# Mutating a minibinder against a DUF7124 domain-containing protein

The target was a DUF7124 domain-containing protein from unclassified Halobacteriales, possibly a single domain of it.

Target sequence: MSVVHDSETGEMALAFSLTAVKRLANPAAAFEDARTWSRHVGIVGDDVAAIEAFVDRHGLQQDFEQGDRDRWLALAELAEASSAPRKVHVGAGPERRPFAEQAGWEYLIVDDAAAKAGWELTPPDEPADSRDRRDTGMPADEEGPLERLRRLFGG

Starting binder sequence: SNPILDRIRAEAERFFAEHLTPENADEAVEESLRRVRAQLGDEIPPEMDDSYLREFLKFVAGLHLRKLQ

Predicted complex (target, then binder):
């Protein structure tokens, strides 16, 4: 079992690649937002030490314990173990879609995920970790988790 | 025959010979090719590099081995 924190009320297991989450202007805000409608939120990748450093730097709550497992086998194991009805992997580009789909995960490029969720991406010449007060806006005051999910993925 | 599919088969045969008995390796090769065709169809990109293919086959091999257990 690769999950450290499990909320049985969320509809989605959401796994970012490290390169994808680095594209977010405010990773901590995105994680807090995603956790309101996702059962599991976390980062998987080929360099677990880099993931741990990023998580510590941004104060993220990591729901996945990948350990020394291969990234894609870890996702496949999680897909079989998780009761979440939808499993979405967010990557930086299109080239890893076949891997995610073979692991049992829907795949979105971070540009699409951010557009659907309302997450701001880093500008091309400004790294995410240099922001201090960029993204302080709130979604609609009383938007519930179900309404957020419908906006993100339709239906 | 498709040269890309021949390359994929050759890489799968090499990979599985290092990790499995000959009997299990033959089964794993055919399952790997089935998964590649199902995922990528008959239009596998002609410039897919060897590193990508090797990584994908290693992953598919792992999935196949888990099913045998």
């Amino acid at each position: 079992m690769s999950v450290v924190h499990d909320s049985e009320t969320g509809e989605m297991a959401l796994a970012f690649s490290l390169t994808a989450v680095k594209r977010l202007a405010n990773p901590a805000a995105a994680f807090e937002d995603a956790r309101t409608w996702s059962r599991h939120v976390g980062i998987v990748g080929d360099d677990v030490a880099a993931i741990e450093a990023f998580v510590d730097r941004h104060g993220l709550q990591q729901d996945f314990e990948q350990g020394d497992r291969d990234r894609w086998l870890a996702l496949a194991e999680l897909a079989e173990a998780s009761s979440a009805p939808r499993k979405v992997h967010v990557g930086a580009g299109p080239e890893r879609r076949p891997f995610a789909e073979q692991a049992g995960w829907e795949y979105l490029i971070v540009d699409d995920a951010a557009a659907k969720a309302g997450w701001e991406l880093t500008p091309p010449d400004e790294p995410a970790d240099s922001r201090d007060r960029r993204d302080t806006g709130m979604p609609a005051d009383e938007e519930g988790p179900l309404e957020r999910l419908r906006r993100l993925f339709g239906g | 025959s498709n040269p890309i599919l021949d390359r994929i088969r050759a890489e799968a045969e090499r990979f599985f010979a290092e990790h499995l008995t000959p009997e299990n390796a033959d089964e794993a090769v055919e399952e790997s090719l089935r998964r590649v065709r199902a995922q990528l169809g008959d239009e596998i990109p002609p410039e897919m590099d060897d590193s990508y293919l090797r990584e994908f086959l290693k992953f598919v091999a792992g999935l196949h081995l888990r099913k045998l257990q």

All structures and binding effects here were computed, not measured, and may be mistaken.

## 1. A38→E

Binder A38, in helix 2, had no stable contact with the target. With glutamate there, the modelled interaction was essentially unchanged, and the starting sequence remained the working design. E38 only grazed target Q102, probably too lightly to matter.

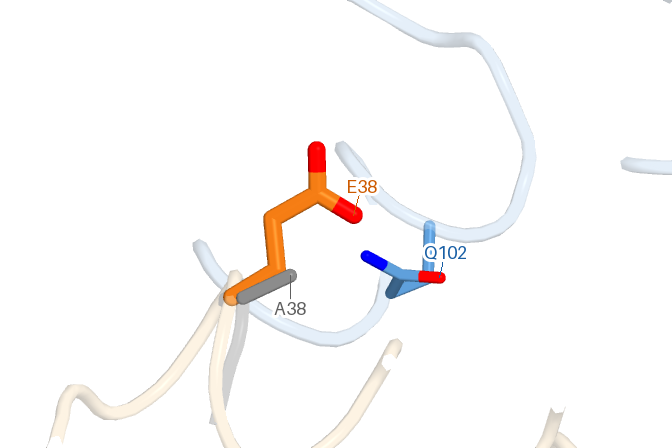
A38→E beside target Q102, with the old side chain gray, the new one orange and target residues blue. Throughout, dashed lines are the polar contacts of just the one model drawn; the text counts only contacts that most of the models share.

## 2. F59→W

Binder F59, in helix 3, nestled among target W72, L73, F99, Q102 and A103. Tryptophan brought a large predicted loss and was dropped. The binder could not be placed reliably, suggesting that this mostly hydrophobic pocket did not accommodate the larger ring.

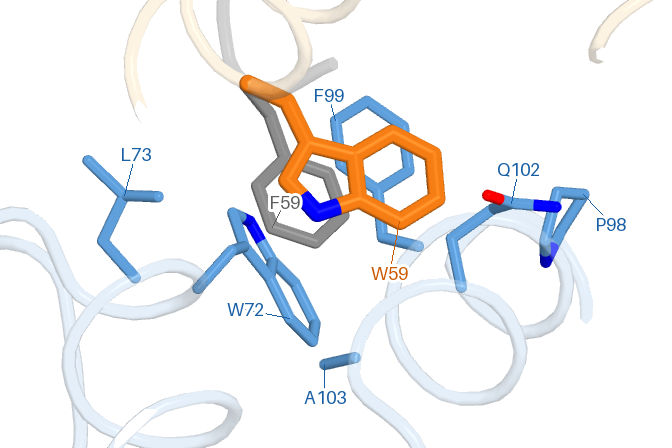
F59→W overlaid on the earlier pose, among target W72, L73, F99, Q102 and A103.

## 3. Q39→N and L63→S

Binder Q39, in helix 2, lay against target P98 and Q102 and hydrogen-bonded to E101, while binder L63, in helix 3, touched target L73. The design came out far behind in the prediction and was discarded. Its pose was uncertain. A shorter amide reach or lost hydrophobic contact could each have been responsible.

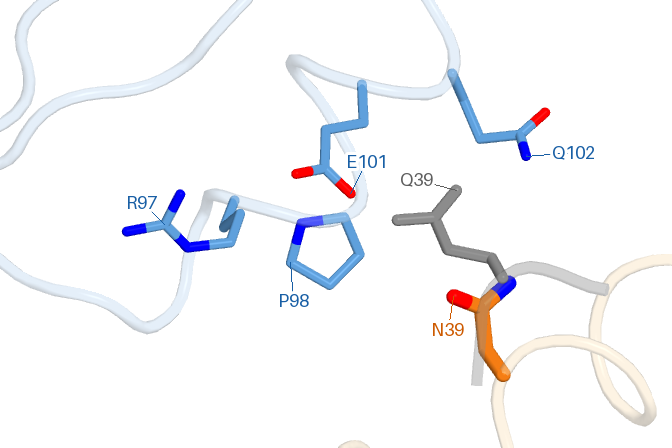
Q39→N overlaid on the earlier pose, near target P98, E101 and Q102.

## 4. R66→D

Binder R66, late in helix 3, rested against target E77. The modelled interaction got weaker, so arginine stayed. No dependable pose emerged, but aspartate would plausibly be repelled by target E77 and nearby E80.

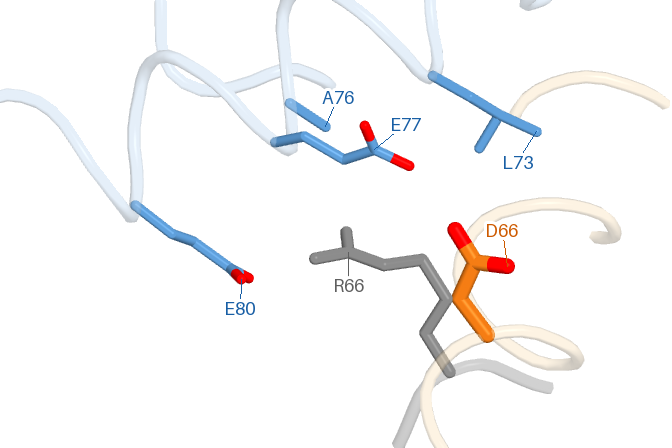
R66→D overlaid on the earlier pose, near target E77 and E80.

## 5. E55→W and R66→K

In helix 3, binder E55 formed a salt bridge with target R96 and touched F99, though it sat near the like-charged D46. Binder R66 contacted target E77. The pair produced a large predicted loss and was rejected. The binding position was unresolved. Lysine preserved a charge whereas tryptophan removed one and added bulk, making E55→W the likelier, though unisolated, cause.

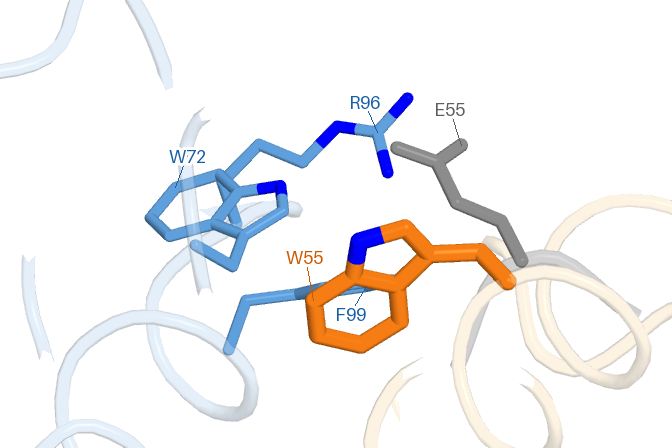
E55→W overlaid on the earlier pose, near target W72, R96 and F99.

## 6. N2→D

Binder N2, in the N-terminal loop, made no lasting target contact. Aspartate came out ahead in the prediction and entered the working design. D2 also stayed clear of the target, so contacts did not explain the gain. A negative charge near a helix's start can stabilize it, which may have applied here.

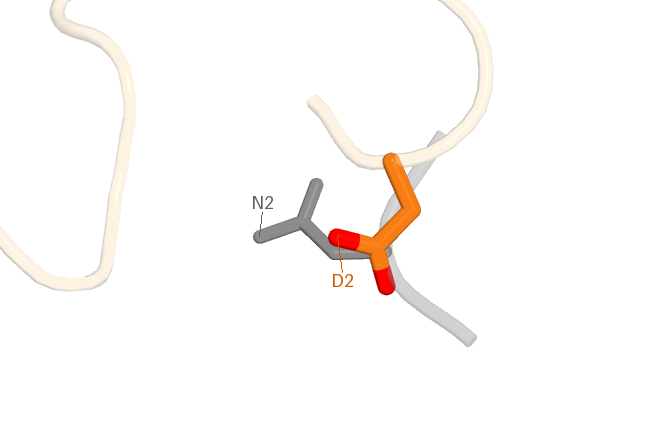
N2→D, with no target residue close enough to draw.

## 7. H64→Q

Binder H64, in helix 3, had no consistent partner on the target. The modelled interaction got stronger, and the mutation was retained. Q64 found no partner either, and binder V60 lost contact with target Q102, leaving the gain unexplained.

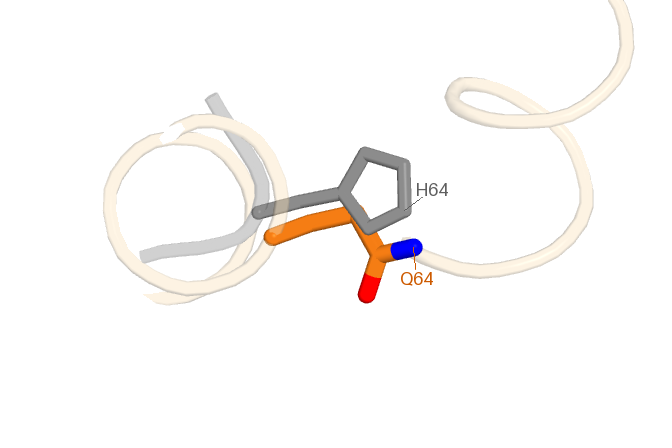
H64→Q, with no target residue within drawing range.

## 8. L40→A

Binder L40, in helix 2, leaned on target P98. Alanine fell far behind in the prediction and was not kept. A40 no longer held onto the target and the pose shifted. Binder Q39 lost its hydrogen bonds to target E101 and Q102, and binder L63 left Q102. Leucine's bulk may have supported the arrangement of the binder's helices.

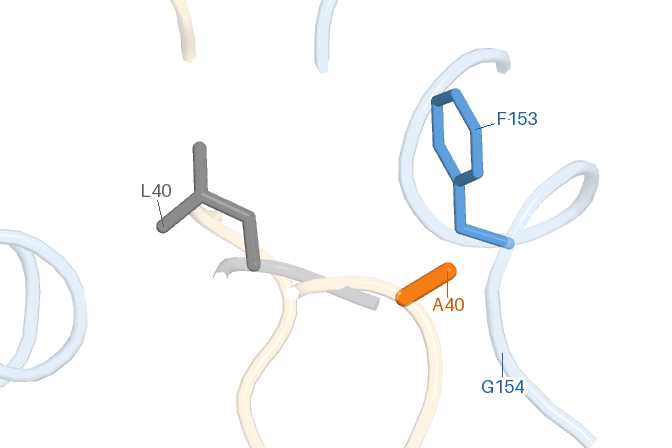
L40→A near target F153 and G154, with the old binder overlaid on the new pose.

## 9. Q39→H

In the working design, binder Q39 touched target P98 and Q102 and hydrogen-bonded to both E101 and Q102. Histidine made the modelled interaction much weaker and was set aside. H39 kept the Q102 contacts but lost P98 and E101, perhaps because a rigid ring could not follow glutamine's path.

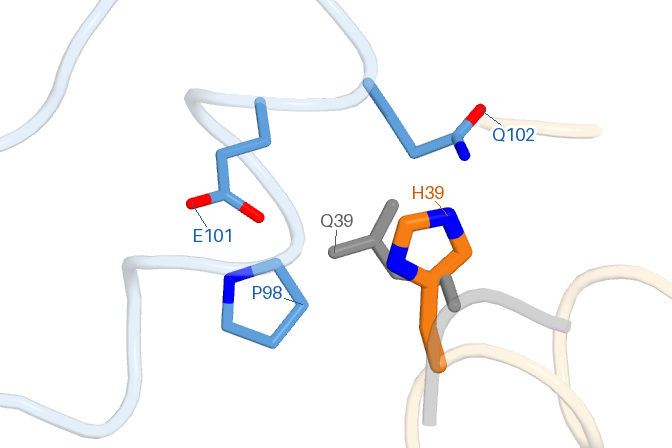
Q39→H beside target P98, E101 and Q102.

## 10. Q39→R

The same binder glutamine, spanning target P98, E101 and Q102, became arginine. A predicted loss followed, and glutamine stayed. R39 formed a salt bridge with E101 and hydrogen-bonded to Q102 but left P98, while binder V60 replaced L63 against Q102. Charge pairing apparently did not make up for glutamine's fit.

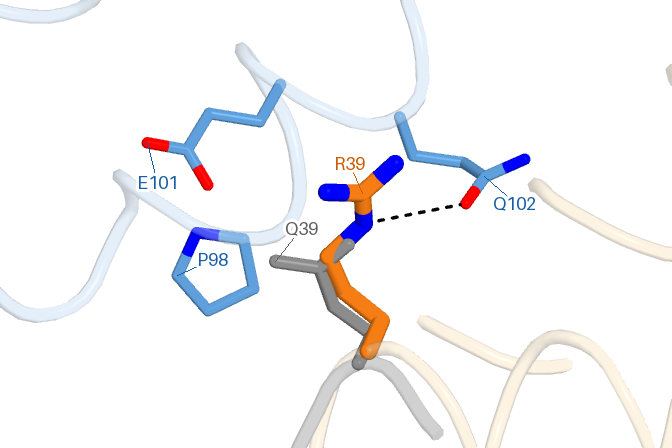
Q39→R beside target P98, E101 and Q102.

## 11. E11→R

Binder E11, in helix 1, had no persistent target contact. The charge reversal came out far behind in the prediction and was dropped. R11 did not engage the target, but the pose moved. Binder I4 reached target F153 and binder R35 engaged Q102, while binder Q39 lost its hydrogen bonds and Y52 its packing on target E95. The effect seemed indirect, possibly through altered charge balance within the binder.

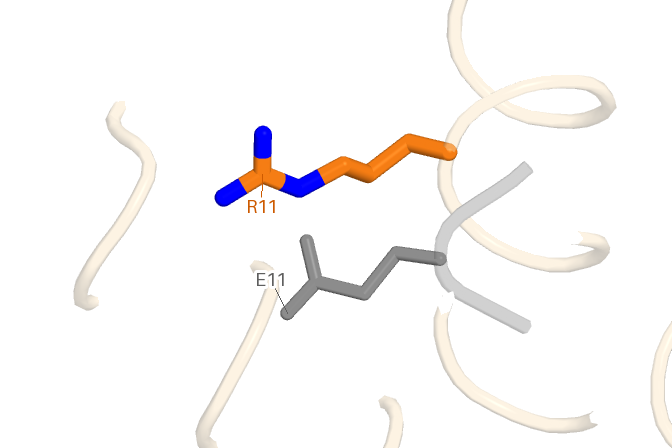
E11→R, with the old binder overlaid on the new pose and no target residue near enough to draw.

## 12. F59→K and R66→H

Binder F59 filled the pocket around target L73 and F99, and binder R66 now formed salt bridges with target E77 and E80. The modelled interaction got much weaker, and neither mutation was kept. No trustworthy pose was found. Putting a charge in a hydrophobic pocket and trading arginine for mostly neutral histidine could both have hurt.

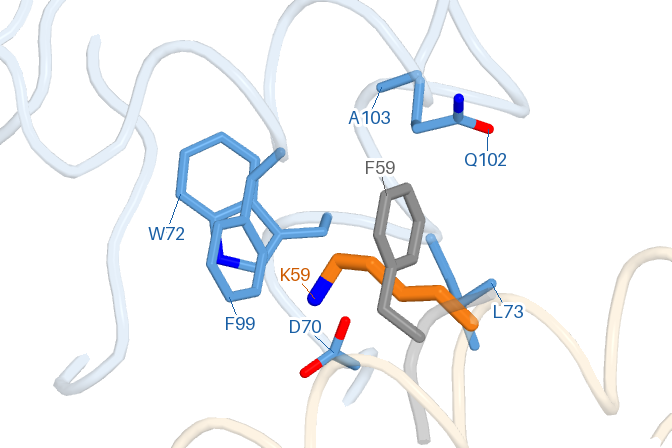
F59→K overlaid on the earlier pose, among target W72, L73, F99, Q102 and A103.

## 13. S32→M

Binder S32, in helix 2, lacked a regular target contact. Methionine gave a predicted gain and joined the working design. M32 only brushed target F153, but the pose shifted and binder R35 lay against and hydrogen-bonded to target Q102. Binder Q39 lost its hydrogen bond to Q102, L63 its contact there, and L40 its contact with target P98. The benefit may have come from this reseating or from methionine's greater helix preference.

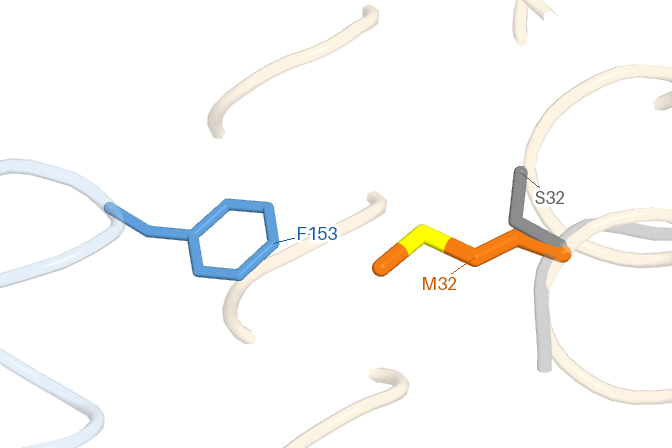
S32→M near target F153, with the old binder overlaid on the new pose.

## 14. A38→E and D50→Q

Binder A38 still had no stable partner, while binder D50, early in helix 3, lay against target R148 in a salt bridge. Together the mutations came out ahead in the prediction, and both were carried forward. E38 hydrogen-bonded to target Q102, Q50 rested on target P145, and binder V60 regained Q102. These contacts may have outweighed the lost salt bridge. A38→E alone had been neutral, but in a different background, so neither mutation could be credited.

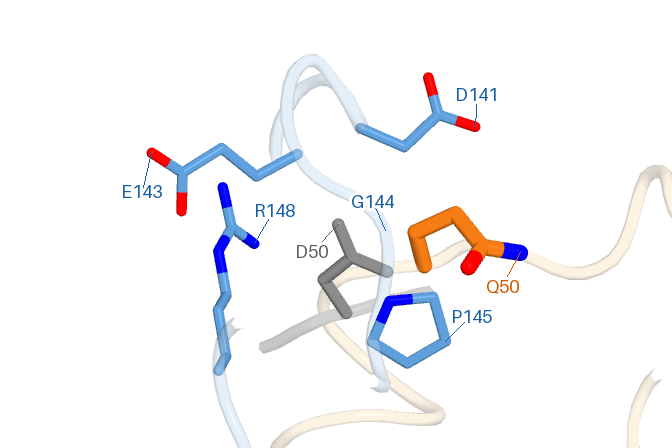
D50→Q near target G144, P145 and R148.

## 15. Q39→V and Y52→F

Binder Q39 touched target P98 and Q102 and hydrogen-bonded to E101. Binder Y52, in helix 3, contacted target E95, F99 and M138 and hydrogen-bonded to the E95 backbone. The result was a large predicted loss, and the working design stood.

V39 still touched P98 and Q102, and F52 only F99. In the shifted pose, binder E55 engaged target W72, but binder R35, F56 and F59 lost packing on target Q102, P98 and F99, respectively. Each mutation removed a hydrogen bond, and either loss could have unsettled the interface.

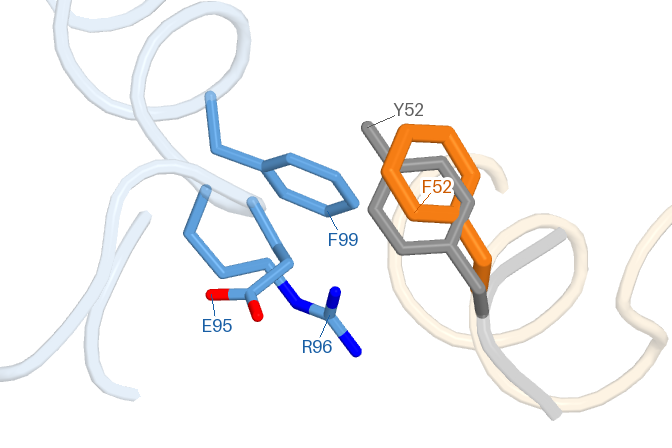
Y52→F near target E95, R96 and F99, with the old binder overlaid on the new pose.

## 16. L57→I and F59→Q

Binder L57, in helix 3, skimmed target L149 and L152, while binder F59 occupied its hydrophobic pocket. The modelled interaction became far weaker, and both were rejected. The pose could not be established. Losing the aromatic ring was the more plausible cause, although β-branched isoleucine may also have disturbed the helix.

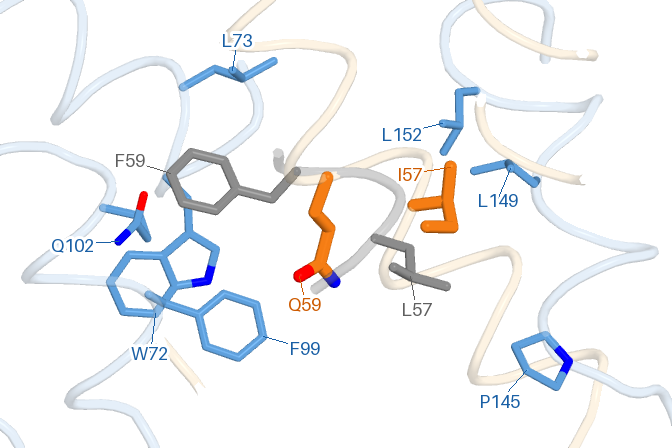
F59→Q and L57→I overlaid on the earlier pose, near target L73, F99, L149 and L152.

## 17. F15→V and Q39→E

Binder F15, in helix 1, lay against target L152, and binder Q39 retained its contacts with target P98, E101 and Q102. This design came out behind in the prediction and was not adopted. The binder took a different pose, with neither new residue in stable contact. Lost hydrophobic bulk, repulsion from target E101, or both may have contributed.

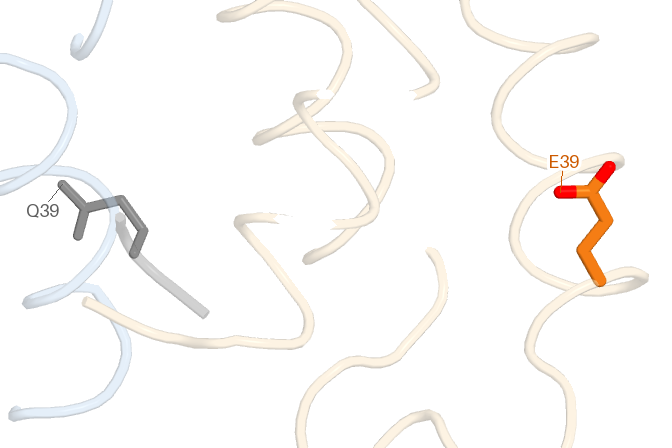
Q39→E, with the old binder overlaid on the new pose and no target residue near enough to draw.

## What the predictions favored

The best design was design 14, carrying N2→D, S32→M, A38→E, D50→Q and H64→Q. It came out far ahead of the start in the prediction, with a confidently modelled interface.

Final binder sequence: SDPILDRIRAEAERFFAEHLTPENADEAVEEMLRRVREQLGDEIPPEMDQSYLREFLKFVAGLQLRKLQ

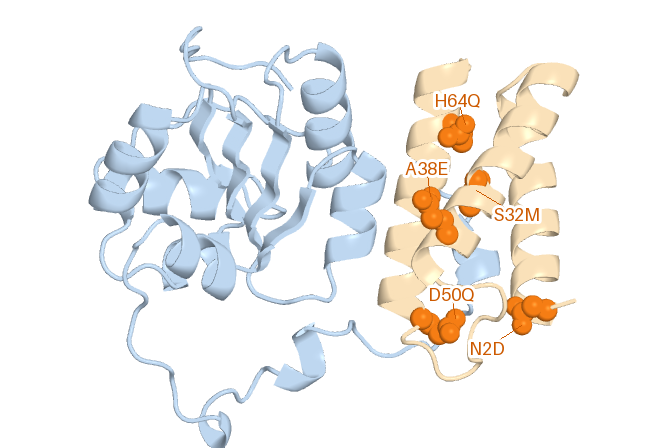
The final complex, with the target pale blue, the binder pale orange and mutated side chains as orange spheres.

The predictions favored a hydrophobic core on binder helix 3: F59 in the pocket of target W72, L73, F99, Q102 and A103, flanked by binder F56 on target P98 and F99 and binder L63 on target L73. Around it, they favored glutamine at binder 39, spanning target P98, E101 and Q102, with binder R35 and E38 also hydrogen-bonding to Q102. A positive side chain at binder 66 suited target E77 and E80. Binder Y52 bonding to the target E95 backbone, E55 pairing with target R96 and F15 covering target L152 also appeared useful, though none was mutated alone.

Predicted gains came from peripheral positions, some without any target contact. The predictions argued against enlarging binder F59, shrinking L40, reversing the charge of E11 or R66, or replacing Q39 with histidine or arginine. Polar residues at binder 59 also looked unfavorable, though they were tested only alongside other mutations.